# Fitting a helical minibinder to the mixed surface of MoaE

This site asks a binder to cover exposed aromatic and aliphatic side chains while also satisfying the acids, bases and backbone groups around them. Burying the greasy part can pay well, but stripping water from a neighboring polar group is costly unless the binder supplies a new partner.

The target was molybdenum cofactor biosynthesis protein MoaE from the TACK group, and the binder was a 65-residue minibinder. All structures and outcomes here were computed, and none was checked by experiment.

Target sequence: MRKQANRGVHASIIKDELDVRQIVNEMISQGEEEGALVMFLGFVKGMVNGIKVMKLKFEAYEPLASNKLAEIVRQESKEVKDIRVYHRVGELKPNDPIIYIFVSAKNRHTAFETAKRVLERVKHEVPIFKLEIREDGEYWVVGDNKRVKRSKLGNDDH

Starting binder: DKKIEMIRKILKDMGKDTKQLYKLLRELENAEDEGEYNFIYKKIIQILKQLKERGVKINIPKELQ

Structure prediction before any mutation:
């Protein structure tokens, strides 16, 4: 019963990179009155405040993270034809894609505004933890410009 | 430490699917500064509230909200 709530919703936590061209082609081919597709692609920064980023570690609290992601897409899809959201987990290096948001809508205004709103909801509502590993230590990422240094450097409880 | 003990009791009462929350509680216990403590604490509370919204039986004291 509960697993069917996510059926037919293009939202998931993933490990690997996506074939962006394939997704875009699928979304365009399914359009009827649609004339705009917006993609937001977040990727790992190489530098933060002049300090080199070594890698990021992402961990999702499952199954809650997947359920929240699907809930956001389902709710936001009431105003547009198609929304797809994919967030990676695991260890990612500079320039690796992190999050993909695709919105297909009738016009560009709706597509941009929906993509922006979905991104903000994902960042605030989905329980994904982001640890930034820099050359001067490990940092919890708590916001766009906010980091908090982690105690017990480099220990992932293993 | 009062908030940590309240969270620990909540996790004990939940009994299942708590491994990741206990990991976060250890991070909270080991937090060396207020910024890290507040971040981890808020995340734990957010997760507990979201689980409750989805039907998990959780009693979150008002002191934690």
């Amino acid at each position: 019963m509960r697993k069917q709530a996510n059926r037919g919703v293009h939202a998931s936590i993933i490990k690997d990179e996506l074939d962006v061209r394939q997704i875009v082609n699928e979304m365009i081919s399914q359009g009827e009155e649609e004339g705009a597709l917006v993609m937001f692609l977040g990727f790992v920064k190489g530098m933060v405040n002049g300090i080199k980023v070594m890698k990021l570690k992402f961990e999702a609290y499952e199954p809650l993270a997947s359920n929240k992601l699907a809930e956001i897409v389902r709710q936001e899809s009431k105003e547009v034809k198609d929304i797809r959201v994919y967030h990676r987990v695991g260890e990612l290096k500079p320039n690796d894609p992190i999050i993909y948001i695709f919105v297909s809508a009738k016009n560009r205004h709706t597509a941009f505004e929906t993509a922006k709103r979905v991104l903000e909801r994902v960042k605030h509502e989905v329980p994904i933890f982001k640890l930034e590993i820099r050359e001067d230590g490990e940092y919890w990422v708590v916001g766009d410009n906010k980091r908090v240094k982690r105690s017990k450097l480099g220990n992932d409880d293993h | 430490d009062k908030k940590i003990e309240m969270i620990r009791k909540i996790l004990k009462d939940m009994g299942k699917d708590t491994k990741q929350l206990y990991k976060l509680l250890r991070e909270l216990e080991n937090a060396e500064d207020e910024g890290e403590y507040n971040f981890i604490y808020k995340k734990i509370i957010q997760i507990l509230k979201q689980l409750k919204e989805r039907g998990v039986k959780i009693n979150i004291p008002k002191e934690l909200q």

A script chose the swaps and applied each set to the incumbent, meaning the best design so far. The starting binder met the target mainly through its second and third helices.

## Trial 1: Q20R/E36H/F39L/Q50W

The Q20R/E36H/F39L/Q50W variant was built from the starting design and was predicted to be much the weaker binder. Originally, binder Gln20, Glu36 and Gln50 hydrogen-bonded to the target backbone, while binder Phe39 lay against target Trp140 and Val142. The variant could not be placed reliably, so what became of those contacts was unclear.

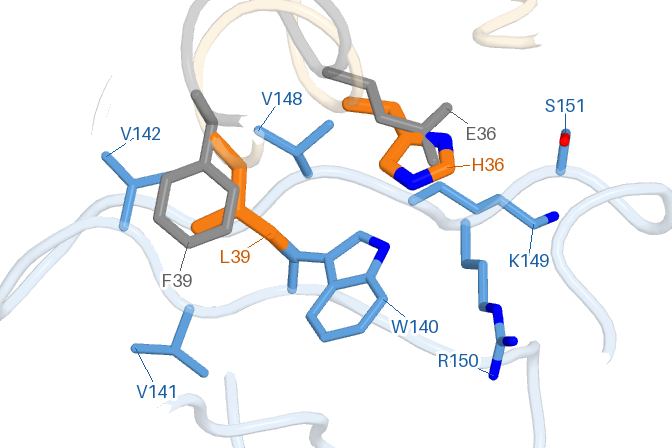
E36H and F39L near target Trp140, Val142 and Ser151, with old side chains gray, new ones orange and target residues blue. Each close-up shows one of several predicted models, with close polar atoms joined by dashes; the description keeps to bonds found in a majority of the models.

## Trial 2: D17N/D33Y/Q50Y

Against the target, the D17N/D33Y/Q50Y form was predicted to perform worse than the incumbent. Binder Asn17 gained a backbone hydrogen bond to target Tyr61, and binder Tyr33 reached target Lys149 and Arg150. Binder Tyr50 still touched target Leu64 and Lys68 but lacked glutamine's hydrogen bond to the Glu125 backbone, a loss that may have outweighed the gains.

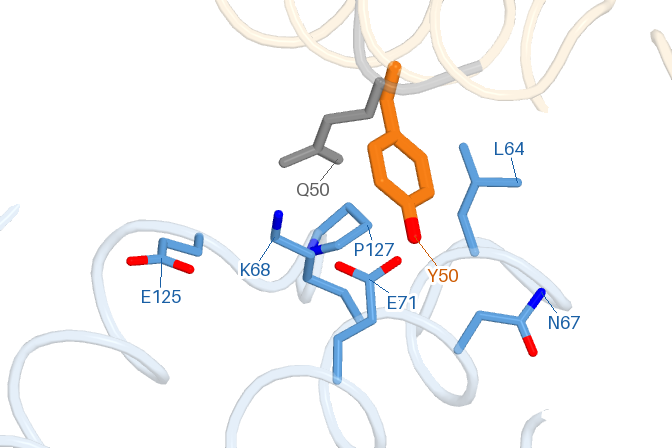
Q50Y beside target Leu64, Lys68 and Glu125.

## Trial 3: D33I/I47L/Q50Y

The D33I/I47L/Q50Y mutant was classed as affinity-reducing in the prediction. Binder Ile33 met target Lys149, and binder Leu47 kept isoleucine's target partners, Tyr61, Pro127 and Phe129. Binder Tyr50 retained only target Leu64, and the hydrogen bond from binder Gln46 to the target His124 backbone disappeared. The third helix may have seated less well.

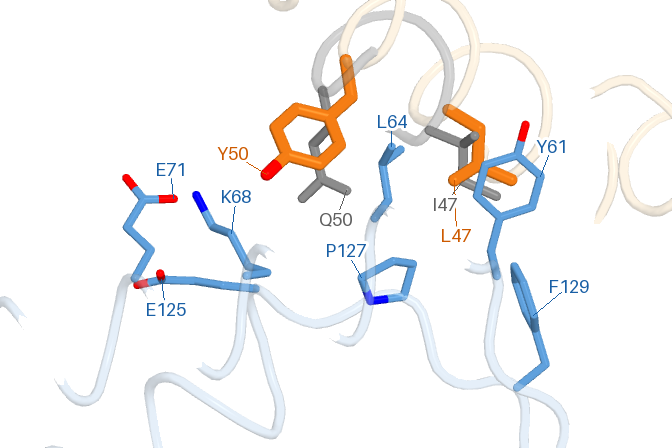
I47L and Q50Y among target Tyr61, Leu64, Pro127 and Phe129.

## Trial 4: Q20F/D33Y/K43S/Q50Y

The thing to know about Q20F/D33Y/K43S/Q50Y is that it weakened the modelled interaction. Binder Phe20 lay against target Glu59, Tyr61 and Phe129, but a phenyl ring could not replace glutamine's hydrogen bonds. Binder Ser43 still touched target Phe129, and binder Tyr50 again missed the target Glu125 backbone. Recurring losses made Q50Y a suspect, although it had always come with other swaps.

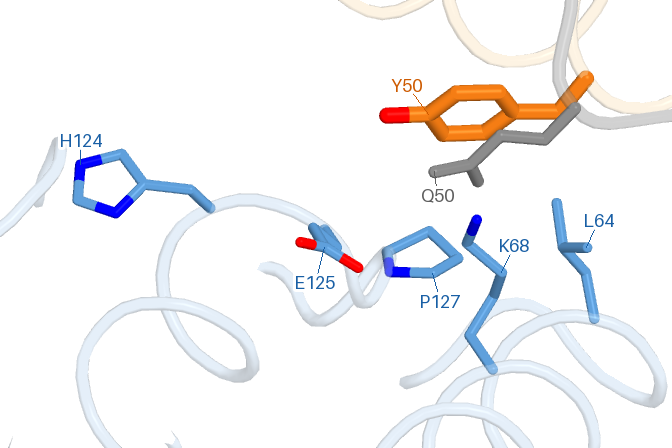
Q50Y with target Leu64, Lys68, His124 and Glu125.

## Trial 5: Y22E/D33Y/R54Q

With Y22E/D33Y/R54Q, predicted binding came out stronger than for the incumbent, and all three swaps were carried forward. Binder Arg54 had simply rested against target Asn67, whereas the shorter, neutral glutamine hydrogen-bonded to it and touched target Leu64. Binder Tyr33 leaned on target Lys149, while binder position 22 had no lasting contact before or after. Pairing two amides made chemical sense, but no swap could be credited alone.

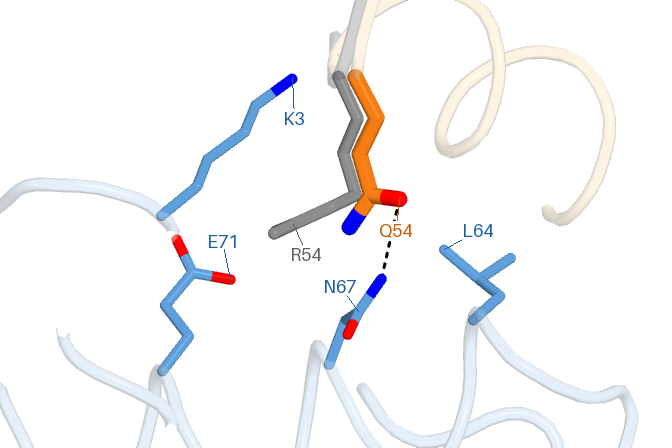
R54Q near target Leu64, Asn67 and Glu71.

## Trial 6: L21Y/R26Q/G35V

The computed affinity of L21Y/R26Q/G35V, set against the new incumbent, came out far behind. Binder Tyr21 touched target Tyr61 as leucine had, binder Val35 settled against target Val148, and R26Q removed only a glancing contact with target His158. These contacts did not explain so large a drop.

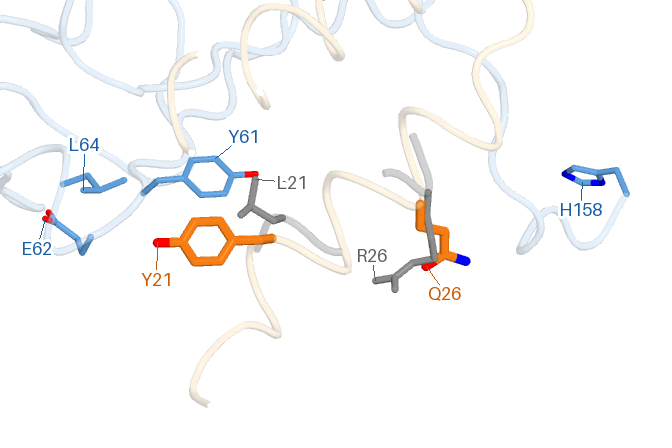
L21Y and R26Q with target Tyr61, Glu62 and His158.

## Trial 7: Q20L/F39M/I47T

Built from the incumbent, Q20L/F39M/I47T was predicted to be a far weaker binder, and no dependable bound structure emerged. Binder Phe39 had covered target Phe129, Trp140 and Val142, with binder Ile47 over target Tyr61, Pro127 and Phe129. Thinning that cover while removing the amide of binder Gln20 plausibly cost both burial and hydrogen bonding.

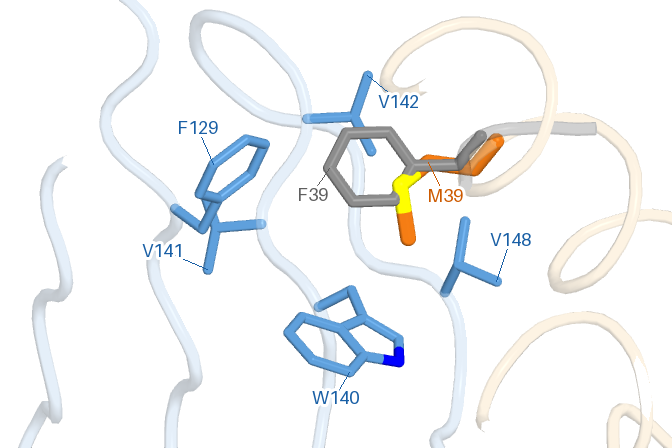
F39M beside target Phe129, Trp140 and Val142.

## Trial 8: I47L

Against the target, the I47L form performed far worse than the incumbent in the prediction. Binder Leu47 still touched target Tyr61, Pro127 and Phe129, but binder Phe39 lost its contact with that same Phe129. Leucine has isoleucine's size and branches one carbon farther out, so this isolated swap suggested that shape mattered here as well as hydrophobicity.

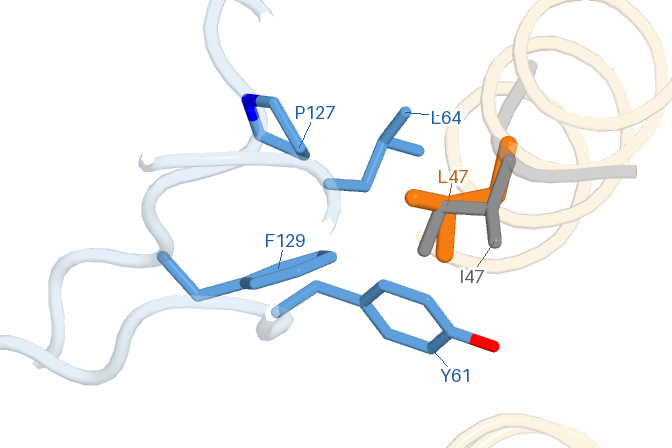
I47L among target Tyr61, Leu64, Pro127 and Phe129.

## Trial 9: E27Y/E36L/I47R/L51M

The prediction classed E27Y/E36L/I47R/L51M as strongly affinity-reducing, with no trustworthy placement on the target. Binder Glu27 had formed a salt bridge with target Arg150, and binder Glu36 had hydrogen-bonded to target Ser151. The swaps removed both carboxylates and put a charge at binder position 47, which had faced a hydrophobic patch. Any of these could have hurt.

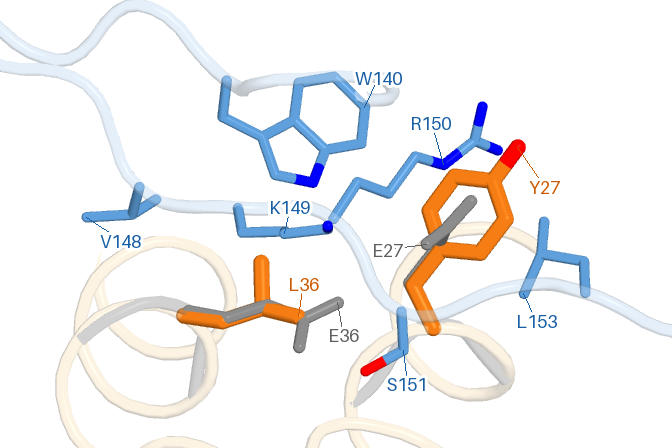
E36L and E27Y, laid onto the earlier design's pose, near target Trp140, Arg150 and Ser151.

## Trial 10: L24F/E36Q/I47P

The main point about L24F/E36Q/I47P is that it greatly weakened the predicted interaction, leaving the bound arrangement uncertain. Binder Leu24 and Ile47 had shared target Phe129. Proline lacks a backbone NH and may have distorted the third helix, though the bulkier binder Phe24 and uncharged Gln36 could also have contributed.

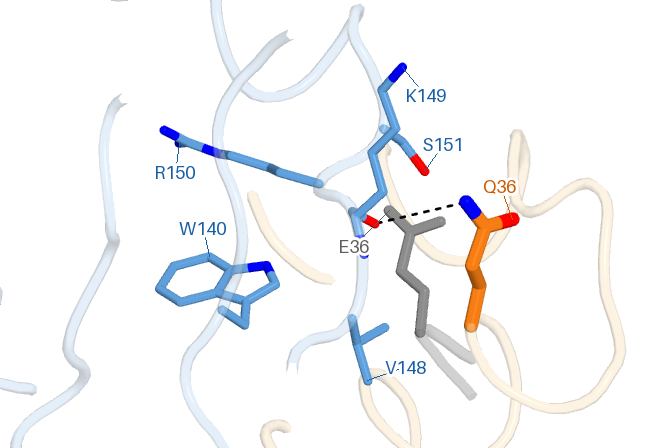
E36Q beside target Trp140, Arg150 and Ser151.

## Trial 11: Q20A/E27D/Q50S

With Q20A/E27D/Q50S, modelled binding came out much weaker than for the incumbent. Binder Gln20 and Gln50 had reached the target backbone at Glu62 and Glu125, and binder Glu27 had reached target Arg150. Every replacement was shorter, so lost reach was a reasonable guess, but there was no reliable structure to confirm it.

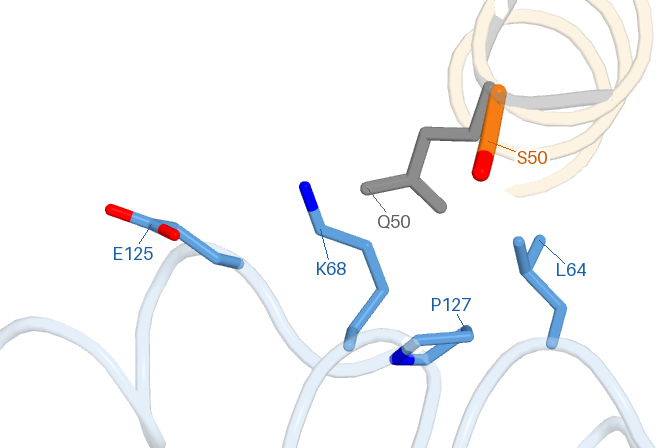
Q50S, laid onto the earlier design's pose, near target Leu64, Lys68 and Glu125.

## Trial 12: A31T/F39D/L51M

The predicted affinity of A31T/F39D/L51M fell far behind the incumbent's, and its position on the target was unresolved. Binder Leu51 had rested on target Tyr61 and Leu64, while binder Ala31 only grazed target Ser151. F39D looked the likeliest problem, since it offered a carboxylate to the nonpolar surface of target Phe129, Trp140 and Val142.

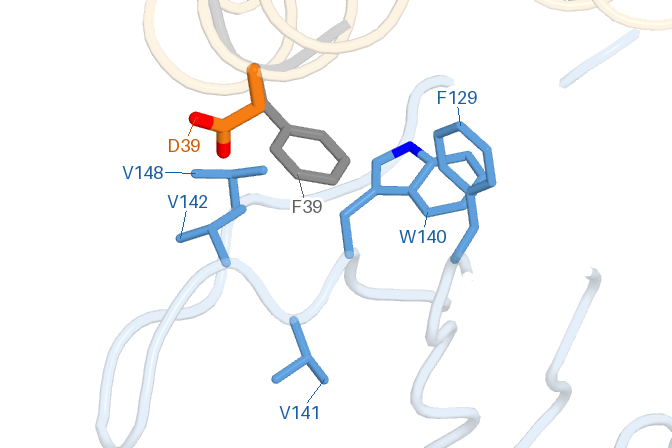
F39D, laid onto the earlier design's pose, near target Phe129, Trp140 and Val142.

## Trial 13: Y33H/K42R/Q54R

The Y33H/K42R/Q54R variant was predicted to be neither stronger nor weaker than the incumbent, which stayed. Binder His33 let go of target Lys149, and binder Arg54 touched target Asn67 without the hydrogen bond. Binder Arg42 had no lasting contact, while binder Glu36 regained contact with target Trp140. The tie suggested that neither Tyr33 nor Gln54 was essential to the binder.

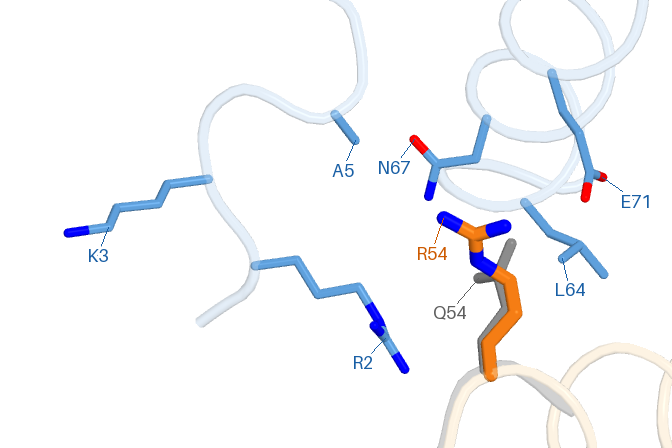
Q54R near target Leu64, Asn67 and Glu71.

## Trial 14: D17N/Q20M/E27K/Q50E

Against the target, D17N/Q20M/E27K/Q50E was computed to perform far worse than the incumbent. Binder Lys27 sat near target Arg150, replacing a salt bridge with like charges. Binder Glu50 gained a salt bridge to target Lys68, but neither it nor binder Met20 kept glutamine's bond to the target backbone. An amide can donate a hydrogen bond to a carbonyl, which these replacement side chains could not.

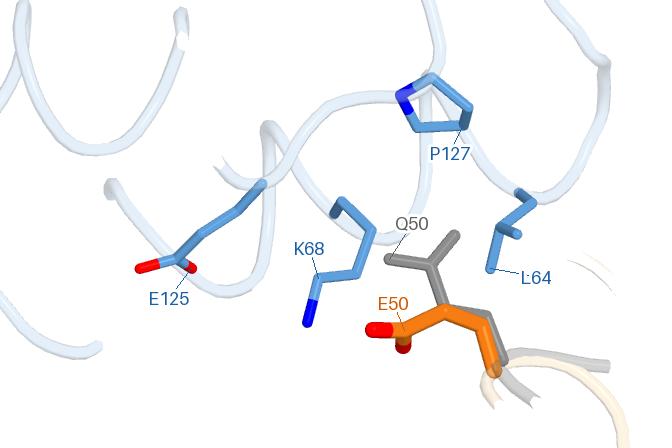
Q50E beside target Leu64, Lys68 and Glu125.

## Trial 15: I47M

The I47M mutant was classed as sharply affinity-reducing in the prediction. Binder Ile47 had bridged target Tyr61, Pro127 and Phe129, and methionine gave no convincing complex. A flexible, unbranched chain was probably a poor substitute for isoleucine's compact shape, despite being hydrophobic too.

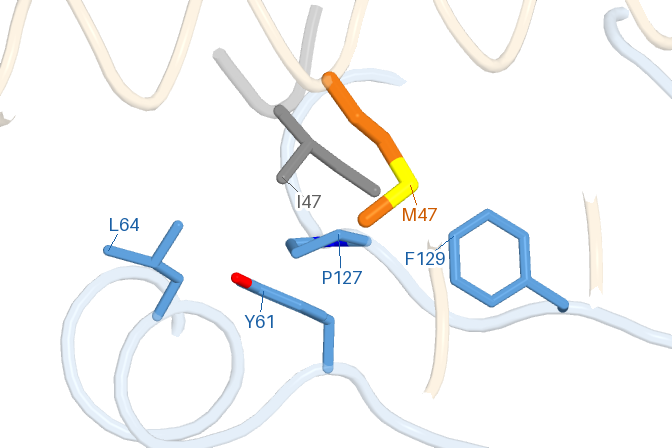
I47M with target Tyr61, Pro127 and Phe129.

## Trial 16: I47T

The thing to know about I47T is that it greatly weakened the modelled interaction. Binder Thr47 kept target Tyr61 but lost Pro127 and Phe129, and binder Phe39 also parted from target Phe129. Threonine shares isoleucine's beta branch but is smaller and polar, so branching alone was apparently insufficient.

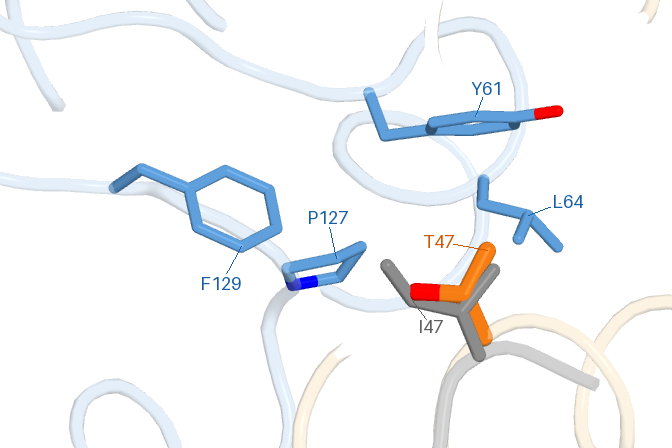
I47T among target Tyr61, Pro127 and Phe129.

## Trial 17: L11I/I40F/Q46M/K62E

With L11I/I40F/Q46M/K62E, predicted binding came out much stronger than for the incumbent, and all four swaps were kept. Binder Ile40 had touched only target Trp140, whereas phenylalanine spanned both Phe129 and Trp140. Binder Met46 exchanged glutamine's hydrogen bond to the target His124 backbone for packing against Pro127, and binder Leu24 gained target Tyr61.

Binder positions 11 and 62 had no persistent target contact in either form. Fuller burial of the hydrophobic patch was therefore the natural inference, though the individual contributions were not separated.

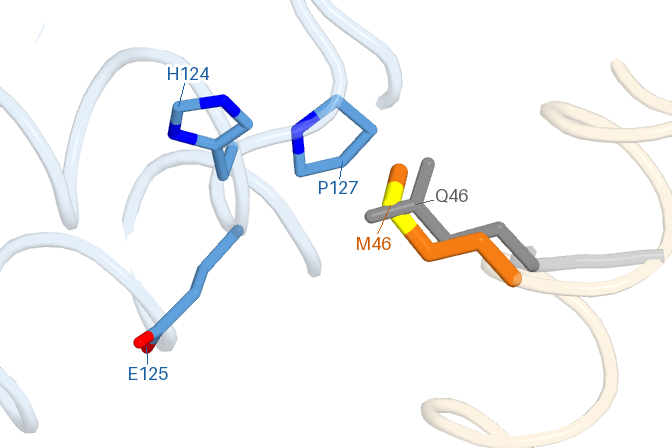
Q46M beside target His124, Glu125 and Pro127.

## Trial 18: E27R

The computed affinity of E27R, set against the updated incumbent, came out ahead, and the swap was carried forward. Binder Glu27 had paired with target Arg150. Arginine instead formed salt bridges with target Glu59 and Asp157 and lay against Trp140, while binder Glu36 recovered its hydrogen bond to that tryptophan.

Lysine at this position, in trial 14's different background, had found neither acid. Arginine's longer reach and flat guanidinium group probably mattered beyond the positive charge.

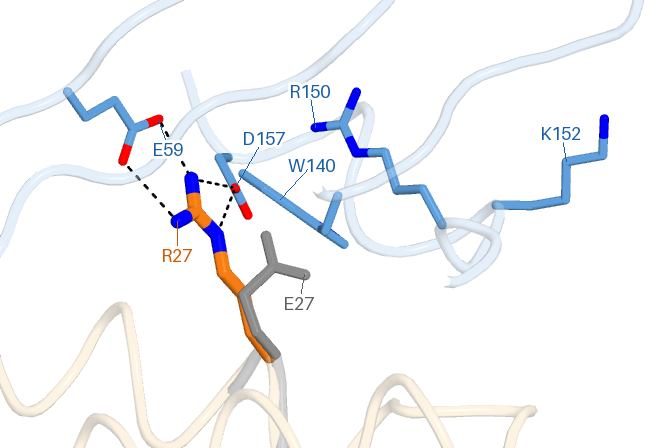
E27R among target Glu59, Trp140, Arg150 and Asp157.

## Trial 19: Q20R/E36L/Q54S

The Q20R/E36L/Q54S variant, built from that incumbent, was predicted to be the weaker binder and was dropped. Binder Leu36 still touched target Ser151 but lost glutamate's hydrogen bonds to it and to Trp140. Binder Arg20 gave up the bond to the target Glu62 backbone, and binder Ser54 fell short of target Leu64 and Asn67. A new salt bridge from binder Glu53 to target Lys68 evidently did not compensate.

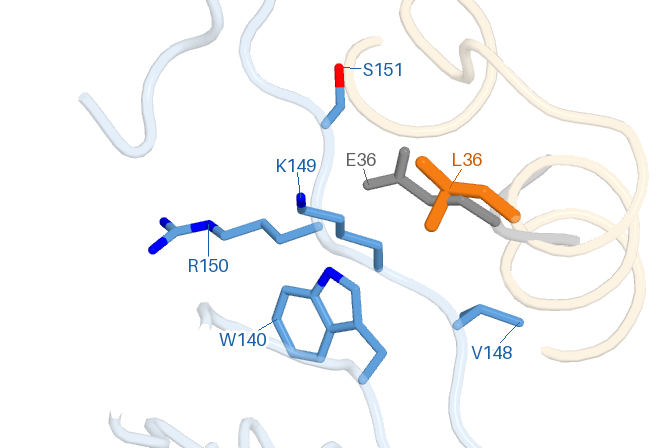
E36L near target Trp140, Arg150 and Ser151.

## What this target wants from a binder

The best design came from trial 18 and carried L11I/Y22E/E27R/D33Y/I40F/Q46M/R54Q/K62E. It was predicted to bind far better than the start, with a confidently modelled interface.

Final binder: DKKIEMIRKIIKDMGKDTKQLEKLLRRLENAEYEGEYNFFYKKIIMILKQLKEQGVKINIPEELQ

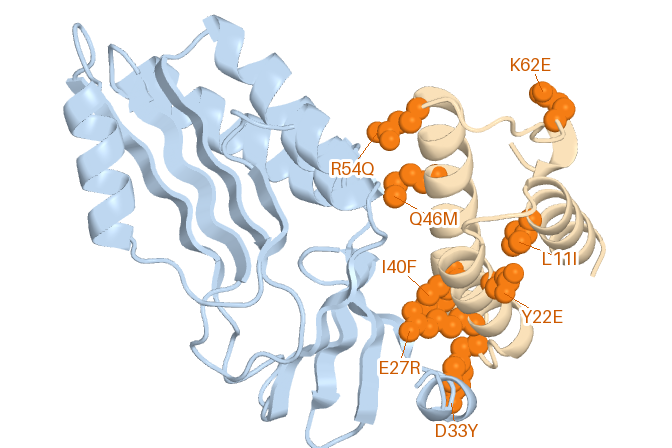
The final complex, with the target pale blue, the binder pale orange and side chains that differ from the start as orange spheres.

The predictions favored close hydrophobic cover over target Tyr61, Leu64, Pro127, Phe129 and Trp140. Binder Ile47 was the clearest requirement, since leucine, methionine and threonine each caused a large predicted loss alone. Around it, the preferred binder had aromatic rings at 39 and 40, methionine at 46, and leucines at 21, 24 and 51, although the evidence for these came from combined swaps.

At the rim, the predictions favored polar side chains long enough to reach specific partners. Binder Arg27, linking target Glu59, Asp157 and Trp140, was the only isolated improvement. The best design also kept binder Gln20 and Gln50 bonded to the target backbone, and binder Glu36 bonded to target Trp140 and Ser151. Binder positions 33 and 54 appeared more forgiving.

The predictions argued against reshaping binder Ile47, placing charges against the hydrophobic center, or replacing binder Gln20, Glu36 and Gln50 with residues unable to make the same hydrogen bonds. Even a swap that kept all of its own contact partners could leave modelled binding much weaker.